The binder covered a surface of a SUKH-3 domain-containing protein from Roseimicrobium where aromatic side chains on strands and a short helix lay among charged loops, several of them acidic. An 86-residue minibinder lay across it, making contact through three helices and a long terminal loop. All structures and binding effects described here were predicted by computation, and none was measured.

Target sequence: MRQRFSPELAYRLEKSGWFAGRATEEELNRVHFPMHPVGARFLTEFGGLTIGSHLFCNAYYVNESYGHHERLAVLSGLPNLLPVAVIWYWGEGSLWLDAAGHAYLSDDYELAYVGKTVEEALEVLILGKEIPPHYRRWEIPPAEIDGE

Starting binder sequence: FNERKLEKLRELPEEDRKKAEAFQEEKAAEERAQFKEIMRAQDEGKKEAQTAATDKLLKDMLAAKRAMKRRFGVNFVGVDLGNPDN

Predicted complex (target, then binder):
Amino acid sequence: MRQRFSPELAYRLEKSGWFAGRATEEELNRVHFPMHPVGARFLTEFGGLTIGSHLFCNAYYVNESYGHHERLAVLSGLPNLLPVAVIWYWGEGSLWLDAAGHAYLSDDYELAYVGKTVEEALEVLILGKEIPPHYRRWEIPPAEIDGE
Amino acid sequence: FNERKLEKLRELPEEDRKKAEAFQEEKAAEERAQFKEIMRAQDEGKKEAQTAATDKLLKDMLAAKRAMKRRFGVNFVGVDLGNPDN
């Protein structure tokens, strides 16, 4: 039986309060927009946690990030891209999921694909694994930076 | 991700860059202190206090980001909130 998370990642998750089977709707209930089922599962499992001192699964900032969802959809052509967490490690950024669970990272200057699953995205975000250089990136126009 | 933010900071005139770096360092110190309070609330199992402190930290971070952009035209360069050598 294959483990869902690498031992090092599981350790970091458990230090933050995660445990297998964790399910709470408290943080999801604080989201003010229609979240897709994949994002809802993410927030049910990880909501309220601060993972690795820099990944905040916090609805306040998720709600703030949602204001950019239409801009990112137009920029990327990706449907149903919705925010689920904030990152404060490389500078301010946010974690976005599409309805299939593909993961993207966005800040003021770019949007970048970071994994086909939440597990892969967490390897990048928590353990610092390299984003393969061929993964898709989009530049965000400067005028939209001012619109935050 | 940080490369673009660092490039913009370095492009500022030296006096402005030093002011921006000082502002960022001041806010990072405040954020680290707030982060320690979040972790204490977590360790003590005080979920309501943890949520409130986390909301406040992220609200203050957003305000600091907006102030940095208004005053200097650049974004924050991220810091490791859990660094014990801060």

The first variant combined R4→K in the binder's first helix with T54→F in its third. Predicted affinity was far lower than for the starting design. R4 had packed against target Y109 and formed a salt bridge with E139, while T54 had rested on target N58. Lysine has a shorter reach and phenylalanine needs more room, but with no reliable pose, neither explanation could be checked.

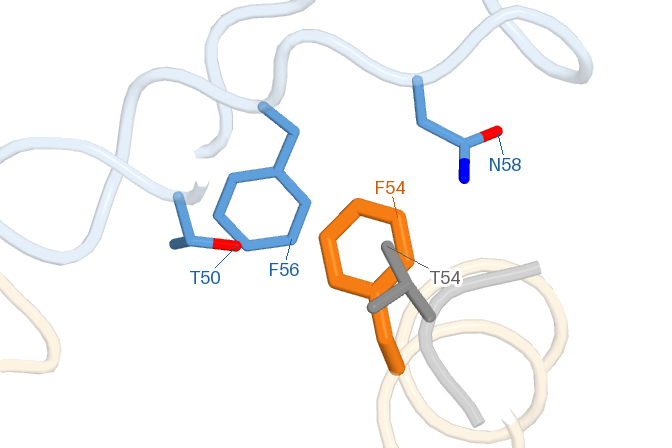
T54→F near target T50, F56 and N58, with the old side chain in gray, the new one in orange and target residues in blue, as in all the close-ups. Dashes in these pictures mark polar contacts in a single prediction; some don't hold up in repeat predictions, and the text doesn't count them.

F35→K in the second helix and R66→M in the third also gave far lower predicted affinity. F35 had covered target T50, S53 and F56, and R66 had paired with target E64. The variant could not be placed with confidence, plausibly because it put a charge on a packing surface while removing one from a salt bridge.

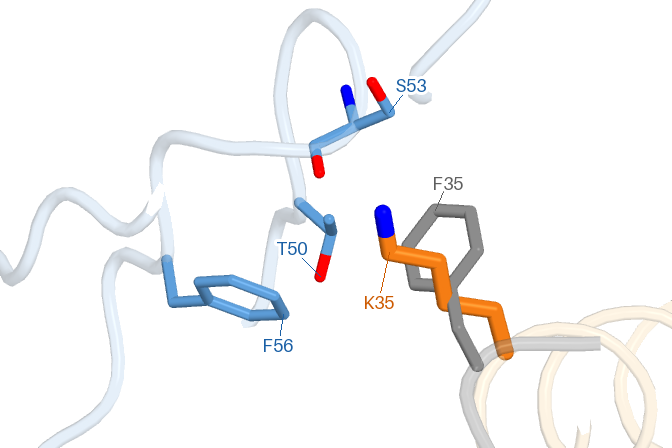
F35→K beside target T50, S53 and F56, with the variant laid onto the earlier design's pose.

With Q42→R in the second helix and N75→P in the terminal loop, predicted affinity was higher, and both mutations entered the running best. R42 grazed target K15 and S16, as glutamine had, and also T50. P75 kept the packing on target Y109 but gave up asparagine's hydrogen bonds to D108 and Y109. The contacts did not explain the gain, though proline may have stiffened the loop.

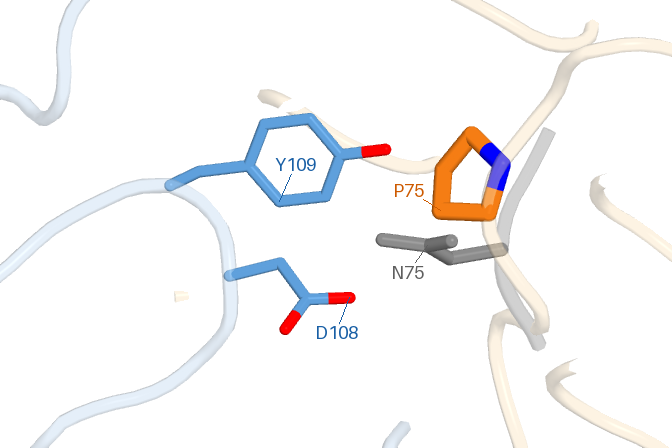
N75→P next to target D108 and Y109.

Pairing D55→S in the third helix with L81→Q in the loop left predicted affinity far below the running best. D55 had formed a salt bridge with target R30 and a hydrogen bond with N58, and L81 had packed on target F56. No trustworthy pose emerged, but serine lacks the charge for that bridge, and glutamine is a more polar partner for an aromatic ring.

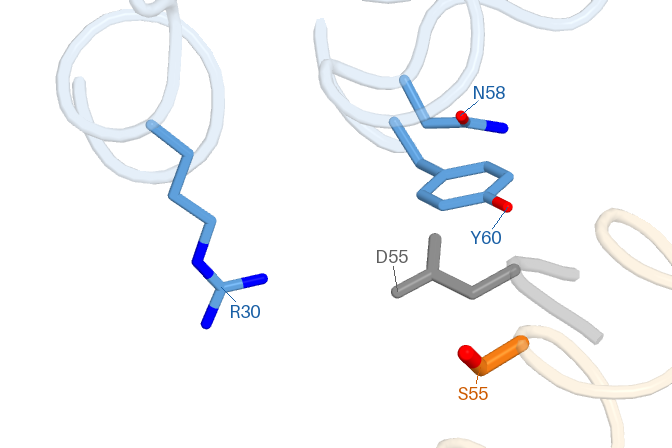
D55→S with target R30, N58 and Y60.

Predicted affinity was lower for F35→A with K69→E. Alanine made none of F35's contacts with target T50, S53 and F56. In the third helix, K69 had hydrogen-bonded to the backbone of target I145 and lain against D146, whereas glutamate brought a like charge close to target D108. Binder K65 also lost its salt bridge to target E92. Lost packing and repulsion could both have contributed.

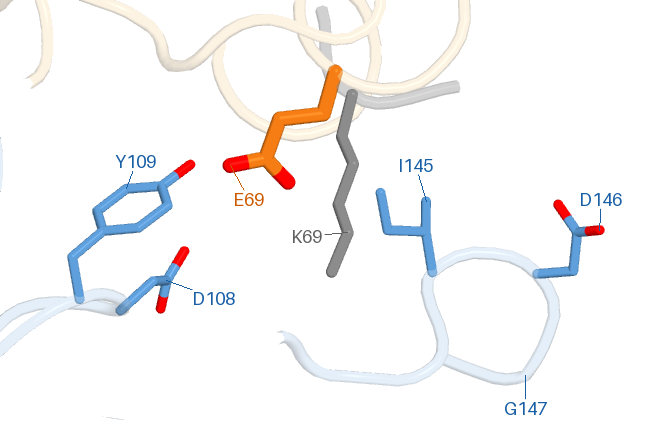
K69→E among target D108, Y109, I145 and D146.

L58→F and K69→R, both in the third helix, left predicted affinity about the same, and the running best stood. Binder F58 retained leucine's contacts with target F56, N58 and Y61 and reached V86 and W88. R69 kept the backbone bond to target I145 and paired with D108. However, binder T54 and L57 lost contact with target F56, suggesting that the larger ring redistributed packing without improving it.

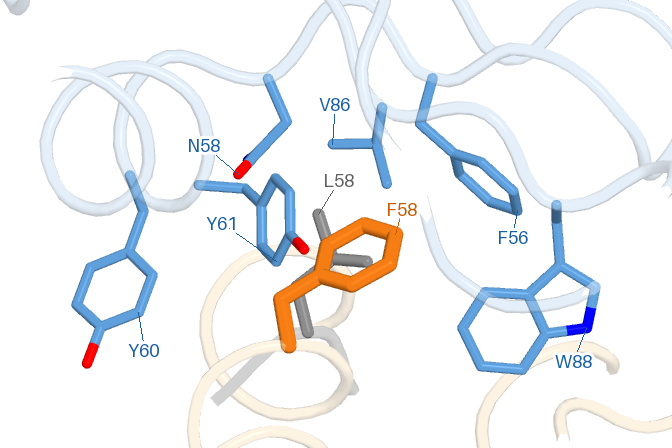
L58→F amid target F56, N58, Y61, V86 and W88.

A variant carrying T54→L and L58→G had lower predicted affinity. Binder L54 still touched target F56 but no longer N58, and G58 had no side chain to pack against target F56, N58 and Y61. Both made backbone hydrogen bonds to target Y61, which apparently did not compensate. Glycine may also have loosened the helix.

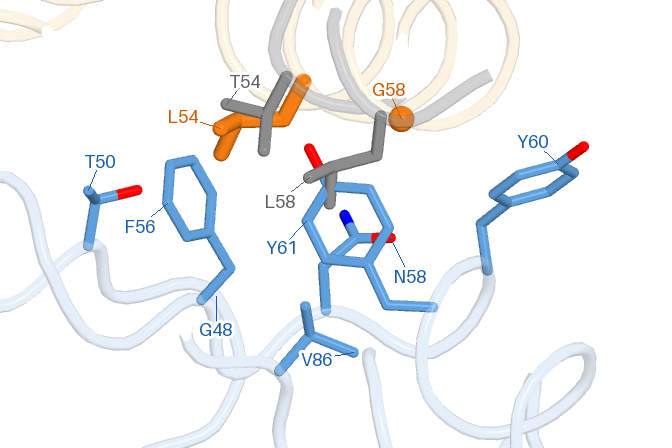
L58→G and T54→L facing target F56, N58 and Y61.

Little changed in predicted affinity when N2→Y in the first helix was combined with N86→V at the binder's C-terminus, and neither was kept. Tyrosine packed on target W90 as asparagine had, but lost the hydrogen bond to its backbone. Position 86 had no persistent target contact with either side chain.

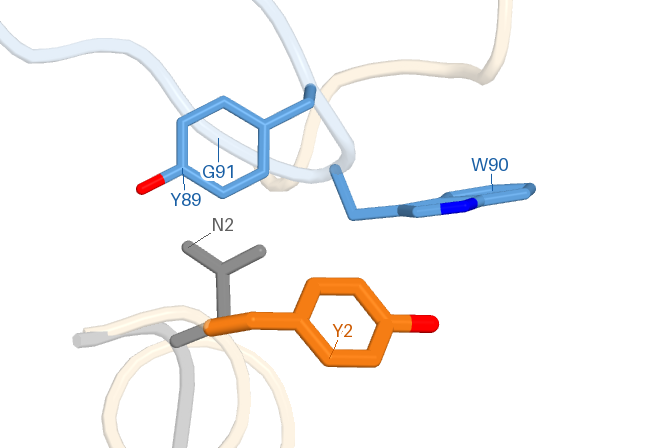
N2→Y beside target Y89, W90 and G91.

F1→G at the N-terminus and L57→F in the third helix produced higher predicted affinity, and this variant became the running best. Glycine gave up all of F1's packing on target L105, S106, D107, E110 and A112, and binder N2 and K5 lost hydrogen bonds to the target backbone. Meanwhile, F57 kept leucine's contact with target F56 and added W88. Packing against both aromatic rings may have outweighed the losses, although the mutations were not tested separately.

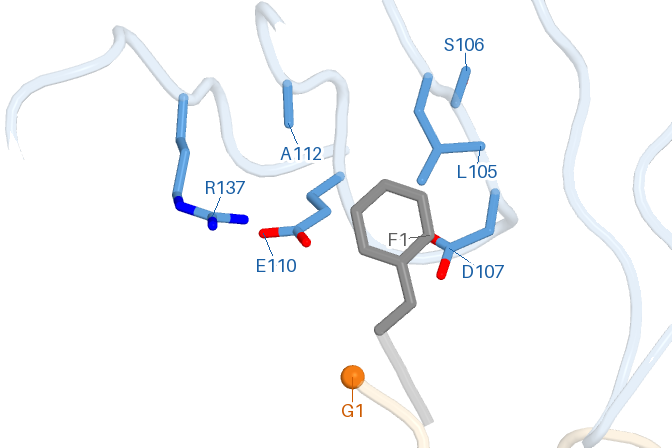
F1→G near target L105, S106, D107, E110 and A112.

Next came M39→W in the second helix and K65→R in the third, with lower predicted affinity. M39 had packed on target T50, but tryptophan found no stable contact. R65 kept the salt bridge to target E92 and touched W88, yet lost lysine's bridge to D108. Binder E31 and F76 also lost contact with target W88. The bulkier side chains appeared to fit less well.

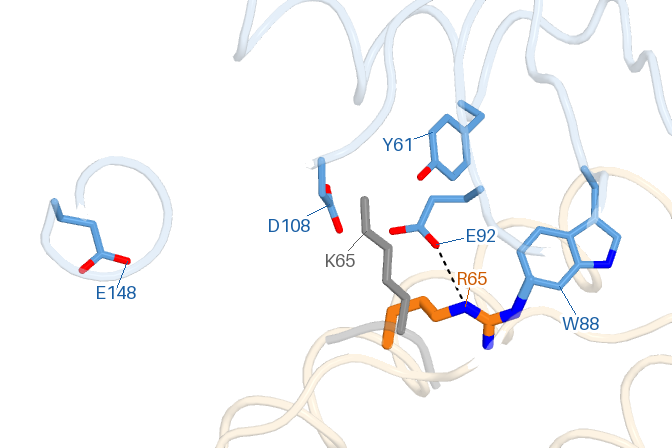
K65→R with target W88, E92 and D108.

When D55→S returned alongside L58→S, predicted affinity was far lower. The variant had no dependable pose. It lacked both the carboxylate that had engaged target R30 and N58 and the leucine that had packed on target F56, N58, Y61 and V86, so neighboring anchors on one helix were probably lost together.

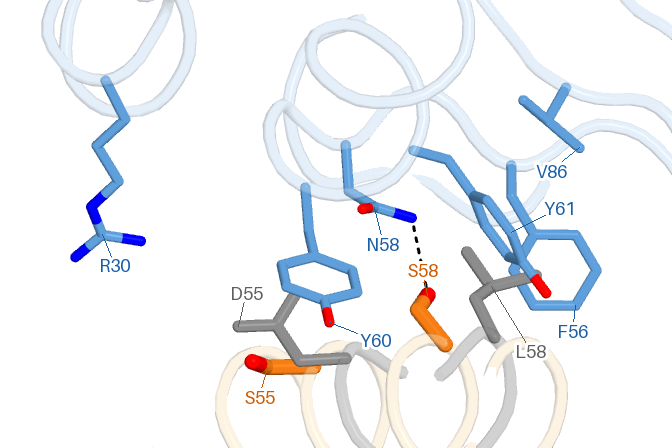
L58→S and D55→S near target R30, F56, N58, Y61 and V86.

For N2→M with T51→E, predicted affinity fell far below the running best. Methionine preserved the packing on target W90. In the third helix, T51 had only brushed target R30; glutamate formed a salt bridge with it but also approached target E26 and E27. Repulsion from these acidic neighbors may have cost more than the bridge supplied.

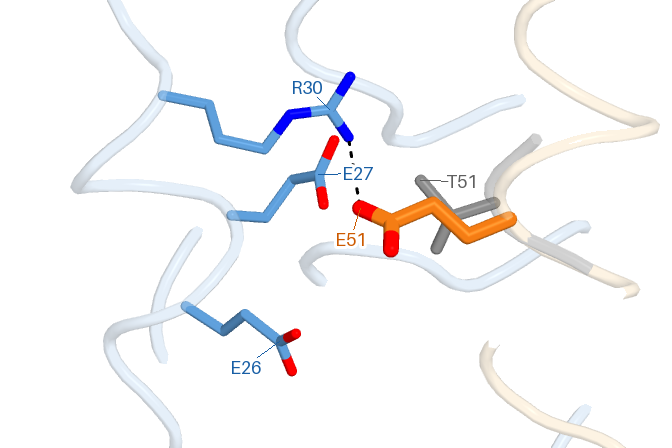
T51→E beside target E26, E27 and R30.

D55→N together with K65→H likewise yielded far lower predicted affinity. Asparagine, though similar to aspartate in shape, lost the salt bridge to target R30 and the hydrogen bond to N58. Histidine hydrogen-bonded to target E92 but replaced neither of lysine's bridges to E92 and D108. The result suggested that charge mattered at one or both positions.

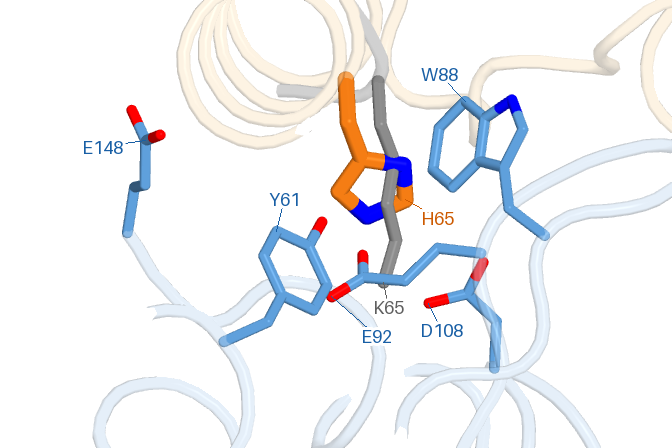
K65→H near target W88, E92 and D108.

Combining I38→M in the second helix with F57→Y gave lower predicted affinity. Methionine packed on target F56, which isoleucine had scarcely reached, and Y57 still contacted target F56 and W88. However, binder F35 lost target F56, L58 lost target V86, and P84 lost target G52. The longer side chain or the added hydroxyl may have disturbed the surrounding packing.

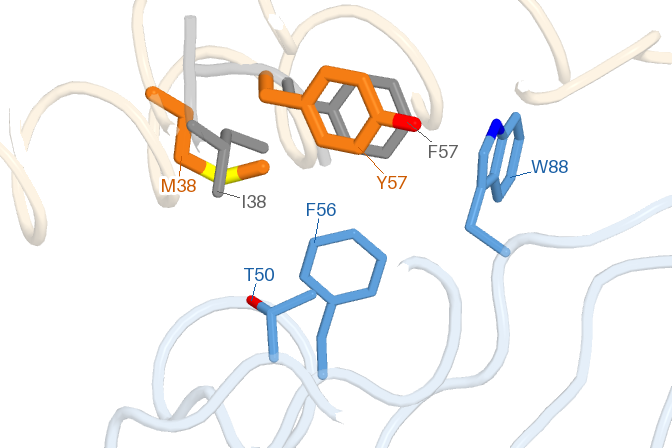
F57→Y and I38→M around target T50, F56 and W88.

Predicted affinity was also lower with K59→Y in the third helix and D80→A in the loop. Tyrosine packed on target Y60, as lysine had. Alanine settled against target W90, which aspartate had only skimmed, and binder N2 regained its hydrogen bond to that residue's backbone. These contacts offered no clear reason for the decline.

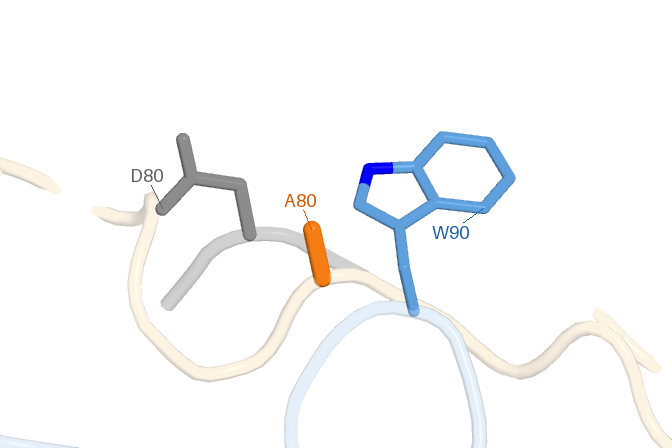
D80→A next to target W90.

Introducing two aspartates, I38→D and K69→D, made predicted affinity far lower and left the pose uncertain. In the running best, I38 lay at the edge of target T50 and F56, and K69 only lightly touched target A143 and D146. Even such marginal positions may have been sensitive to charge, since one aspartate would face a largely nonpolar patch and the other an acidic region.

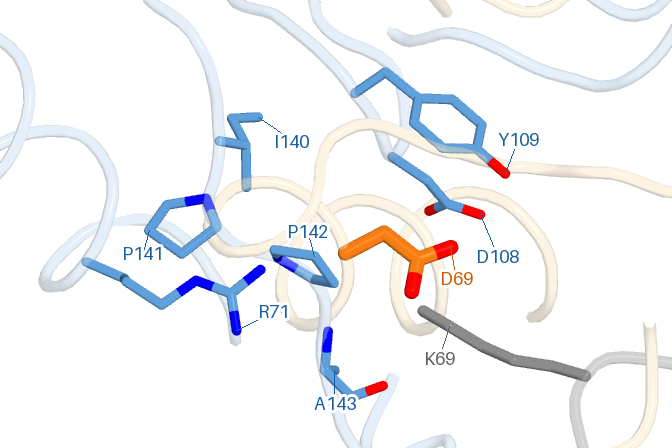
K69→D near target D108, Y109, P142 and A143, with the variant laid onto the earlier design's pose.

N2→Q and D80→E, each adding a methylene group, left predicted affinity essentially unchanged and were not carried forward. Glutamine maintained the packing on target W90, and glutamate came into fuller contact with the same residue, to no evident benefit.

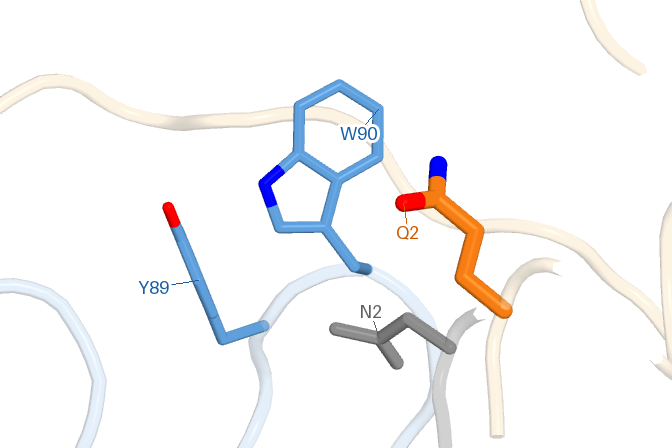
N2→Q beside target Y89 and W90.

With P75→Y and N86→D, both in the terminal loop, predicted affinity was higher, and the pair was retained. Y75 packed on target D108 as well as Y109, and D86 turned a glancing contact with target R12 into a salt bridge. Binder R4 regained its bridge to target E139, although binder T54 and L58 lost contact with target F56. Broader packing and the added ion pairs may each have helped.

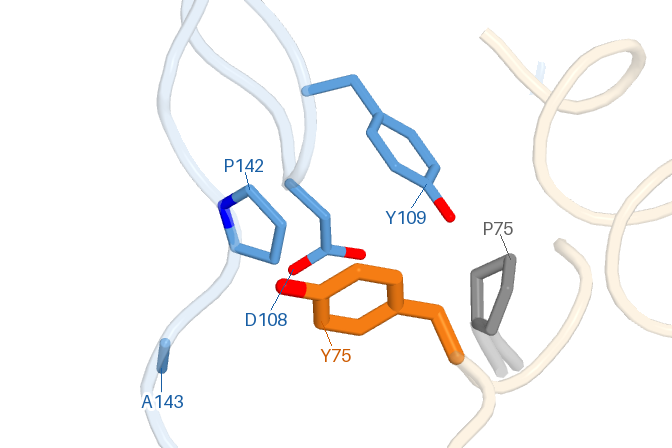
P75→Y with target D108, Y109, P142 and A143.

This last variant was the best overall, with a confidently modelled interface and far higher predicted affinity than the starting design. It carried F1→G, Q42→R, L57→F, N75→Y (by way of proline) and N86→D.

Final binder sequence: GNERKLEKLRELPEEDRKKAEAFQEEKAAEERAQFKEIMRARDEGKKEAQTAATDKFLKDMLAAKRAMKRRFGVYFVGVDLGNPDD

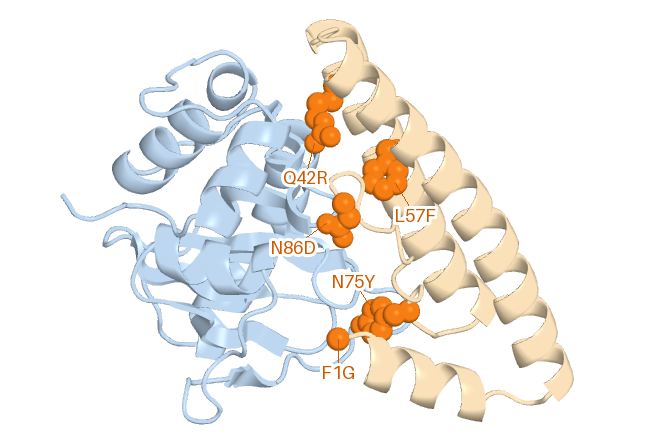
The final complex, with the target in pale blue, the binder in pale orange and side chains that differ from the start as orange spheres.

Since mutations always came in pairs, preferences at single positions remained inferences. At the center, the predictions favored hydrophobic side chains: binder F35 and F57 on target F56, F57 and M61 on target W88, leucine or phenylalanine at binder position 58 against target Y61 and V86, and binder M39 on target T50. Around this core they favored matched charges, with binder D55 opposite target R30, K65 between target E92 and D108, R66 opposite target E64, R4 opposite target E139 and D86 opposite target R12. Tyrosine suited binder position 75 beside target Y109, position 2 accepted several side chains against target W90, and position 1 did not need a ring.

The predictions argued against small or charged replacements for binder F35, glycine or serine in place of L58, and loss of the charge on D55. They also disfavored variants with acidic side chains at binder positions 38, 51 or 69, the last two near the target's own carboxylates, and those with added bulk at 39 or 54 or a hydroxyl on the ring at 57.